The starting design is an antibody Fv modelled against the HTH La-type RNA-binding domain of mouse La-related protein 7, with its loops gathered around the basic N-terminal end of the domain. Every structure and binding outcome here comes from prediction, and none from measurement.

Target: RSRVKQVLADIAKQVDFWFGDANLHKDKFLREQIEKSRDGYVDISLLVSFNKMKKLTTDGKLIARALKSSSVVELDLEGTRIRRKKPLGERPKDE

Starting design: VH: QVQLVQSGAEVKKPGASVKVSCKASGYTFTDYEINWVRQATGQGLEWMGWMDPDLDITGYAQKFQGRVTMTRNTSISTAYMELSSLRSEDTAVYYCARLGDFGDSVGSNPFDVWGQGTTVTVSS VL: QSVLTQPPSVSAAPGQKVTISCSGSSSKFVSYSVYWYQQLPGTAPKLLIYSNNKRPSGIPDRFSGSKSGTSATLGITGLQTGDEADYYCGTNDVYLLFGPVFGGGTKLTVL

Numbering is sequential along each chain. Binder residues are marked VH or VL, and unmarked residues are the target's.

The target begins with a loop, Arg1 and Ser2, that enters a helix at Arg3. VH Glu33 hydrogen-bonds to this backbone and forms a salt bridge with Arg3, while VH Tyr32 and VH Leu99 lie against Arg1. CDR-H2 covers Val4 and pairs VH Asp54 with Lys5, and CDR-L3 reaches along the helix to Val7 and Asp10. This design is our first incumbent, the one each trial builds on until a better one replaces it.

We need a binder at least as good as the incumbent. Does VH L99W, in CDR-H3, clear that bar?

Result: No, it is predicted to fall short. Tryptophan still touches Arg1, Ser2 and Arg3, but the backbone hydrogen bond to Arg1 goes, as do CDR-L3 hydrogen bonds to Arg3 and Asp10. The larger ring probably disturbs the fit more than a new salt bridge from VH Asp101 to Arg1 can repay.

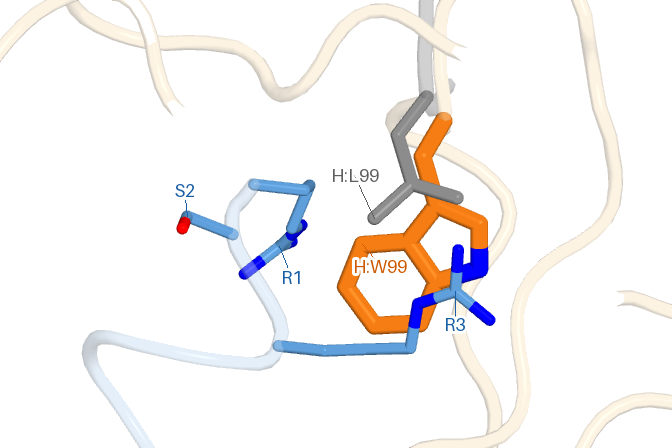
VH L99W beside Arg1, Ser2 and Arg3, with the old side chain gray, the new one orange and target residues blue. In every panel, a dashed line is a polar contact in that particular model; the discussion ignores those that don't recur across predictions.

Is VH D104E in CDR-H3, together with VL V34F in CDR-L1, a gain, a loss or neutral?

Result: Neutral, by prediction, so the incumbent stays. Neither position holds a lasting contact with the target before or after, which may be why both changes are tolerated.

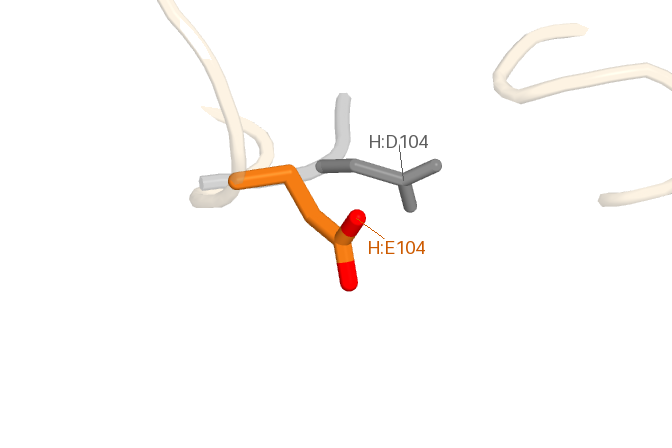
VH D104E, with no target residue near enough to draw.

Should a variant with VH D52F in CDR-H2, plus VH D101Q and VH G107Y in CDR-H3, bind worse than the incumbent?

Result: No, it is expected to bind better, and all three mutations carry forward. VH Phe52 trades a hydrogen bond to Ser2 for packing against Ser2, Val4 and Lys5. VH Gln101 bonds to the backbone of Arg1, a residue the aspartate only grazed. VH Tyr107 lies along Arg3, Gln6 and Val7, where glycine offered nothing. The added surface plausibly outweighs the backbone bonds that VH Glu33 loses, but this trial cannot apportion the credit.

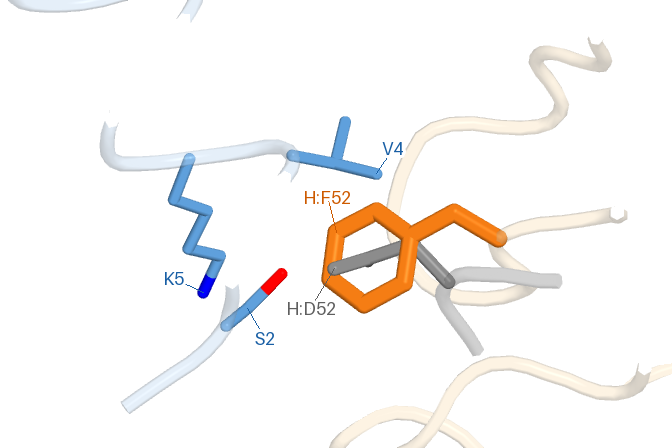
VH D52F with target Ser2, Val4 and Lys5.

Does VH E33F in CDR-H1, combined with VH F52V, at least match the new incumbent?

Result: No, its predicted binding is far worse. The variant has no reliable placement on the target, so there are no new contacts to read. Phenylalanine cannot replace the glutamate's salt bridge to Arg3, and valine offers less surface than the ring that covered Ser2, Val4 and Lys5. Either change could matter.

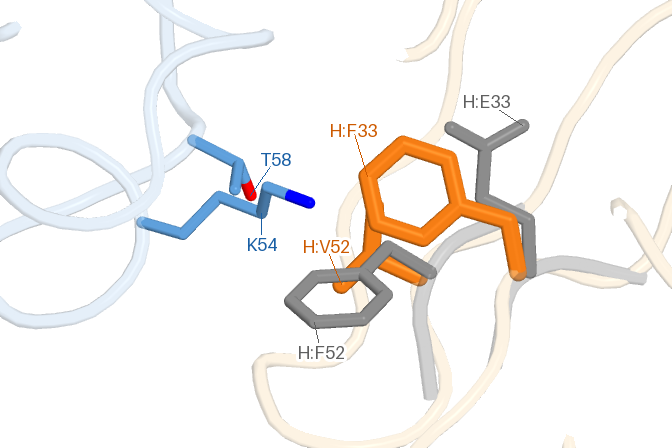
VH F52V and VH E33F near target Lys54 and Thr58, with the old binder overlaid on the new pose.

How would you label VH I57L, in CDR-H2: gain, loss or neutral?

Result: A predicted gain, and it joins the incumbent. Isoleucine touches Val4 and Arg65, whereas leucine touches Leu62 and Arg65. The two are the same size and differ in where they branch, so leucine's shape seems to suit this helical patch better.

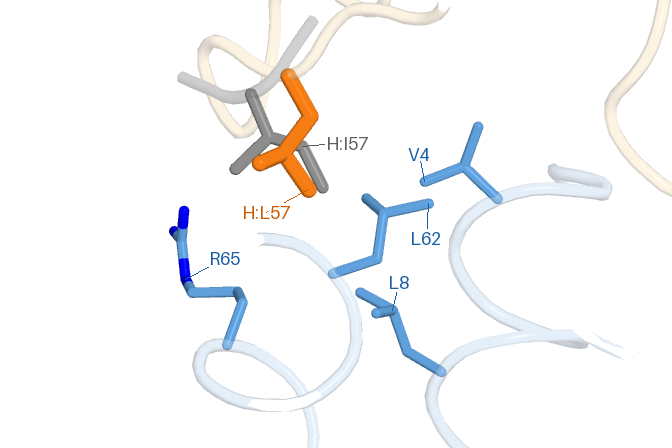
VH I57L among target Val4, Leu8, Leu62 and Arg65.

In the same loop, should VH L55W bind worse than the incumbent?

Result: Yes, it is modelled as worse. Leucine rests against Arg65 and hydrogen-bonds to it through the backbone. Tryptophan spreads across Lys5, Leu8 and Arg65 but loses that bond, perhaps because its bulk shifts the loop. Touching more of the target need not help.

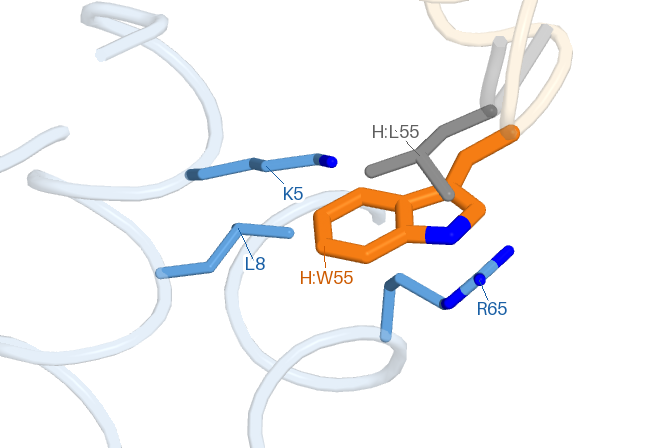
VH L55W with target Lys5, Leu8 and Arg65.

Does VL L97Q, in CDR-L3, meet the incumbent's standard?

Result: Yes, it is predicted to match it, though a tie leaves the leucine in place. Glutamine gives up the leucine's contacts with Arg3, Val4 and Val7. New contacts elsewhere may compensate, including a salt bridge from VH Asp31 to Arg1 and VL Phe98 against Arg3.

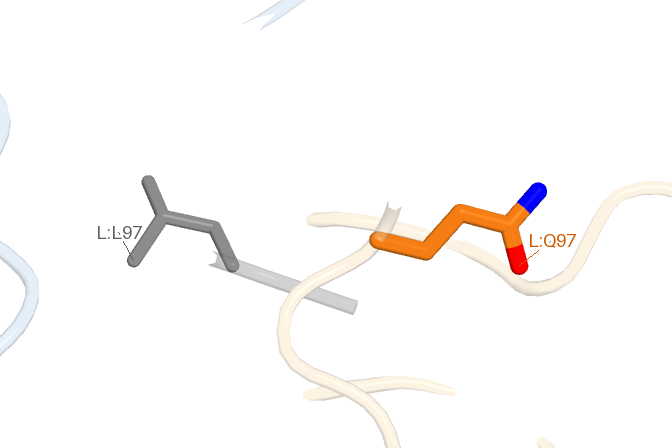
VL L97Q, with the old binder overlaid on the new pose and no target residue close enough to show.

Gain, loss or neutral: where do VH F52D and VH Q101D together belong?

Result: A computed gain, and both are kept. These mutations restore the starting aspartates. VH Asp52 gives up the ring's contact with Lys5 but recovers the hydrogen bond to Ser2, and VH Asp101 makes a salt bridge to Arg1 where glutamine had only packing. VH Glu33 also regains its backbone bonds to Arg1 and Arg3. Small acidic residues appear to suit this polar, basic tip. The outcome also suggests that VH G107Y drove the earlier triple mutant's improvement.

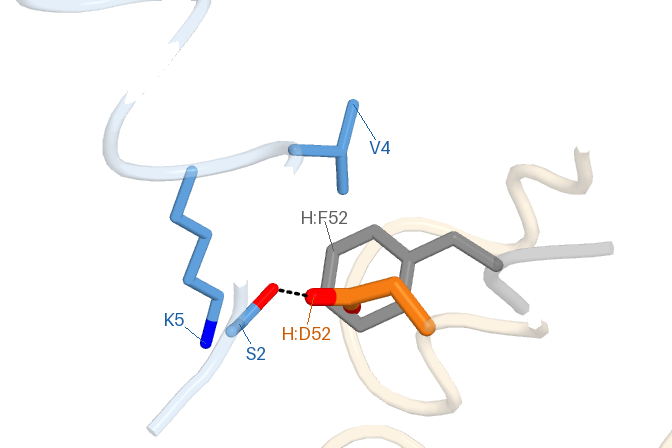
VH F52D with target Ser2, Val4 and Lys5.

Would you expect VH V106P, in CDR-H3, to weaken binding?

Result: No, the prediction is about the same, and valine stays. Valine touches Arg1, Ser2 and Gln6, and proline touches Ser2, Arg3 and Gln6. Either compact nonpolar residue seems able to fill this space.

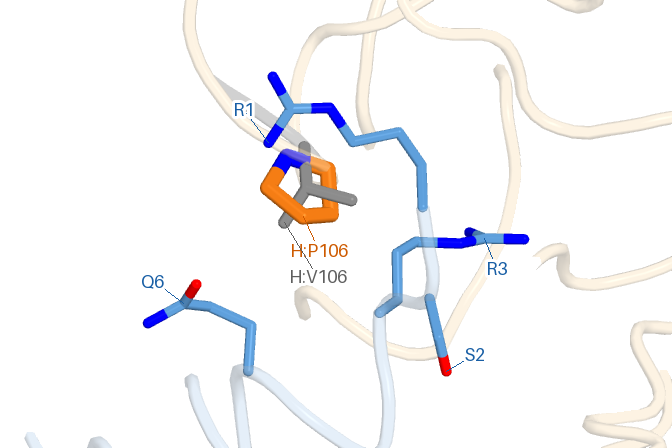
VH V106P with target Arg1, Ser2, Arg3 and Gln6.

Can VH E33L, VH L99D and VH D101W together equal the incumbent?

Result: No, they fall far short in predicted binding. VH Leu33 touches Ser2, Arg3 and Val4 without the glutamate's salt bridge or backbone bonds. VH Trp101 stays against Arg1 but cannot pair with its charge. VH Asp99 forms a salt bridge to Arg3 while abandoning the leucine's contacts with Arg1 and Ser2. Supplying an acid from another position apparently fails to rebuild the network, though no single mutation can be blamed.

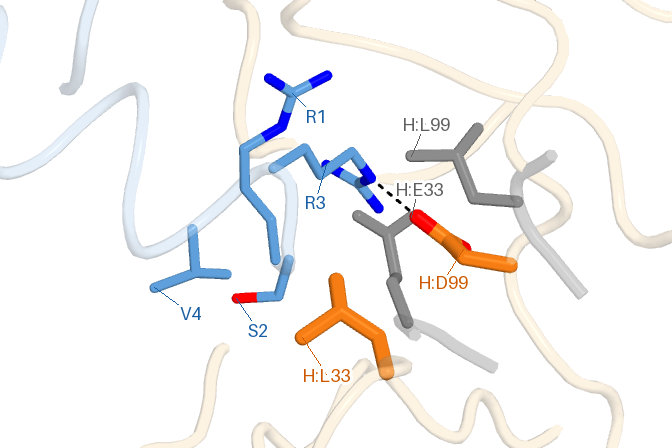
VH E33L and VH L99D with target Arg1, Ser2, Arg3 and Val4.

Take VH Y32H in CDR-H1, VH L57I, and VL S33G in CDR-L1. Is the combination a gain, a loss or neutral?

Result: A predicted loss. VH Tyr32 lies against Arg1 and hydrogen-bonds to it, whereas histidine scarcely reaches it. VH Ile57 regains contact with Val4 but reverses a mutation that helped on its own. VL position 33 has no persistent target contact in either form, so the VH changes are the likelier causes.

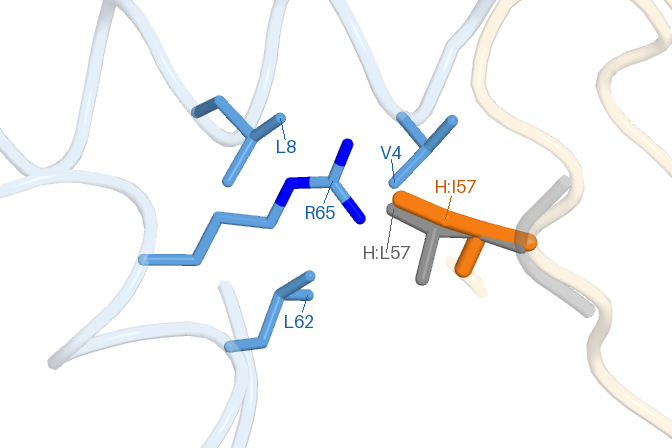
VH L57I among target Val4, Leu8, Leu62 and Arg65.

Should VH V106E with VL L97M bind less well than the incumbent?

Result: Yes, far less well, according to the prediction. VH Glu106 keeps the valine's contact with Gln6, loses Arg1 and Ser2, and brings its negative charge close to Asp10. VL Met97 loses the leucine's contacts with Arg3, Val4 and Val7. Glutamine shed those same contacts without penalty in an earlier incumbent, so suspicion falls mainly on the glutamate. Even on a basic surface, an acid can meet a like charge.

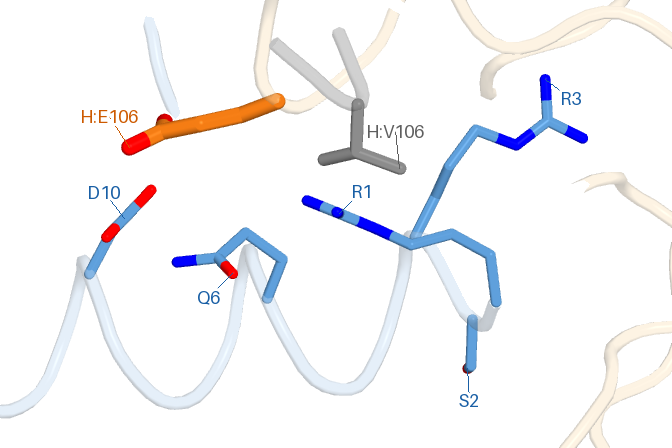
VH V106E with target Arg1, Ser2, Arg3, Gln6 and Asp10.

Does the CDR-H2 pair VH D54Q and VH L57S clear the incumbent's bar?

Result: No, it is computed to be far worse, and its position on the target is too uncertain to interpret. Glutamine removes the charge that paired with Lys5, and serine removes most of the side chain that rested on Arg65. The loop probably loses both supports at once.

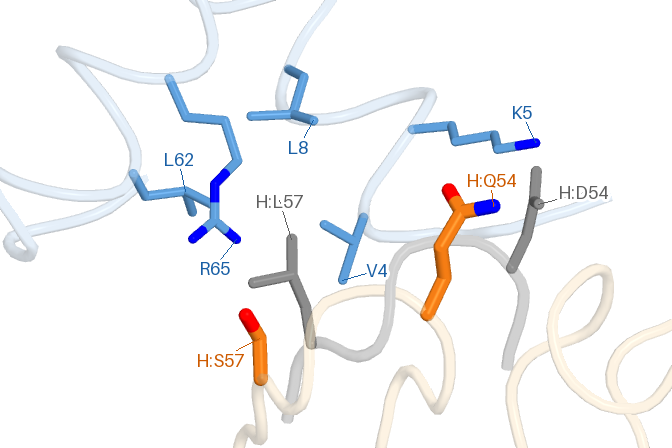
VH L57S and VH D54Q with target Val4, Lys5, Leu8, Leu62 and Arg65.

Which label fits VH L55D alone: gain, loss or neutral?

Result: A large predicted loss. The incumbent's leucine lies against Lys5, so an acid might look attractive, yet no dependable complex emerges and contacts cannot tell us why. Since tryptophan also did worse here, the position may need a medium-sized nonpolar side chain against the lysine's hydrocarbon stem, with VH Asp54 already answering the charge.

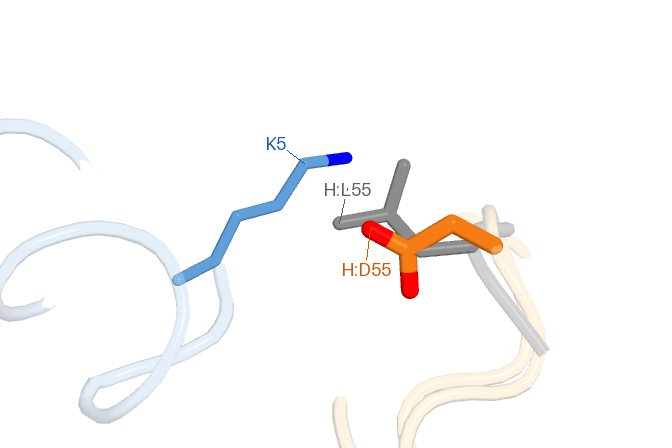
VH L55D near target Lys5, with the old binder overlaid on the new pose.

Is VH E33Y likely to bind worse than the incumbent?

Result: Yes, it is predicted to be far worse, with no trustworthy bound arrangement. The glutamate bonds to the backbone of Arg1 and Arg3 and pairs with the charge of Arg3, while tyrosine is bulky and uncharged. This trial isolates the position, and suggests that losing the glutamate also hurt the variants with phenylalanine or leucine there.

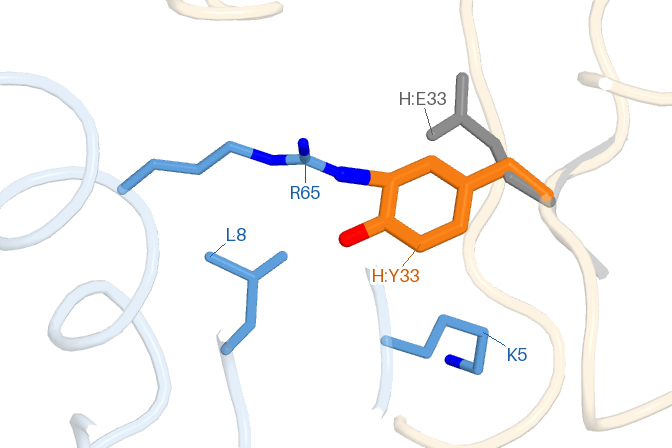
VH E33Y near target Lys5, Leu8 and Arg65, with the old binder overlaid on the new pose.

Does a variant with VH N35Y in CDR-H1, VH V106N, and VL V94D in CDR-L3 hold level with the incumbent?

Result: No, its modelled binding is far worse. VH Tyr35 keeps a hydrogen bond to Arg3, but the salt bridge from VH Glu33 to that arginine disappears, possibly through crowding. VH Asn106 exchanges the valine's packing for a hydrogen bond to Gln6. VL Asp94 leaves Lys55 and only brushes Leu56. These effects cannot be separated.

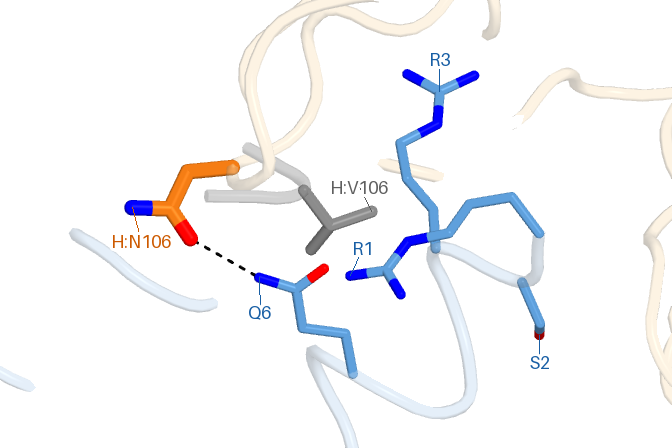
VH V106N with target Arg1, Ser2, Arg3 and Gln6.

The best design overall is the incumbent from the eighth trial, which restored the two aspartates. It differs from the start only by VH I57L and VH G107Y, and is predicted to bind far better, with a confidently modelled interface.

Final design: VH: QVQLVQSGAEVKKPGASVKVSCKASGYTFTDYEINWVRQATGQGLEWMGWMDPDLDLTGYAQKFQGRVTMTRNTSISTAYMELSSLRSEDTAVYYCARLGDFGDSVYSNPFDVWGQGTTVTVSS VL: QSVLTQPPSVSAAPGQKVTISCSGSSSKFVSYSVYWYQQLPGTAPKLLIYSNNKRPSGIPDRFSGSKSGTSATLGITGLQTGDEADYYCGTNDVYLLFGPVFGGGTKLTVL

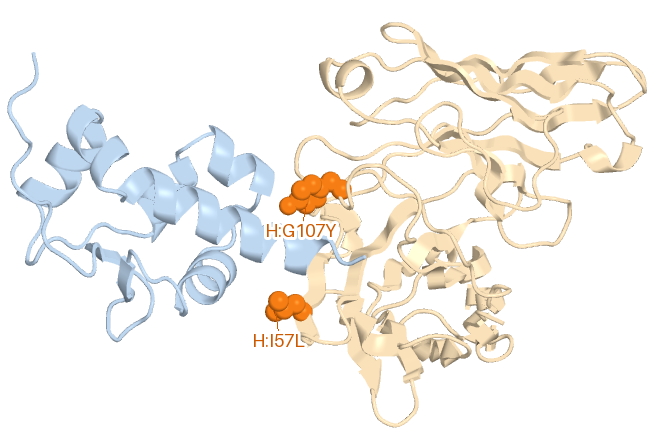
The whole final complex, with the target pale blue, the binder pale orange, and the side chains from VH I57L and VH G107Y as orange spheres.

So what does this target want from a binder? The predictions favor well-placed acids around its basic tip: VH Glu33 against Arg3 most clearly, with VH Asp101 at Arg1, VH Asp54 at Lys5 and VH Asp52 bonding to Ser2. VH Tyr32 and VH Asn35 add hydrogen bonds to the arginines. Along the helix, they favor tyrosine at VH 107, which in the final model covers Arg3, Gln6 and Val7 and hydrogen-bonds to Asp10 and the helix backbone. Around these, they favor modest nonpolar side chains: leucine at VH 55, 57 and 99, and valine or proline at VH 106. CDR-L3 extends the interface to Lys54 and Lys55.

The predictions argue against replacing VH Glu33, putting tryptophan at VH 55 or 99, or placing an acid at VH 55. Less directly, they also warn against an acid at VH 106, near Asp10, and against stripping CDR-H2 of its charge and packing together.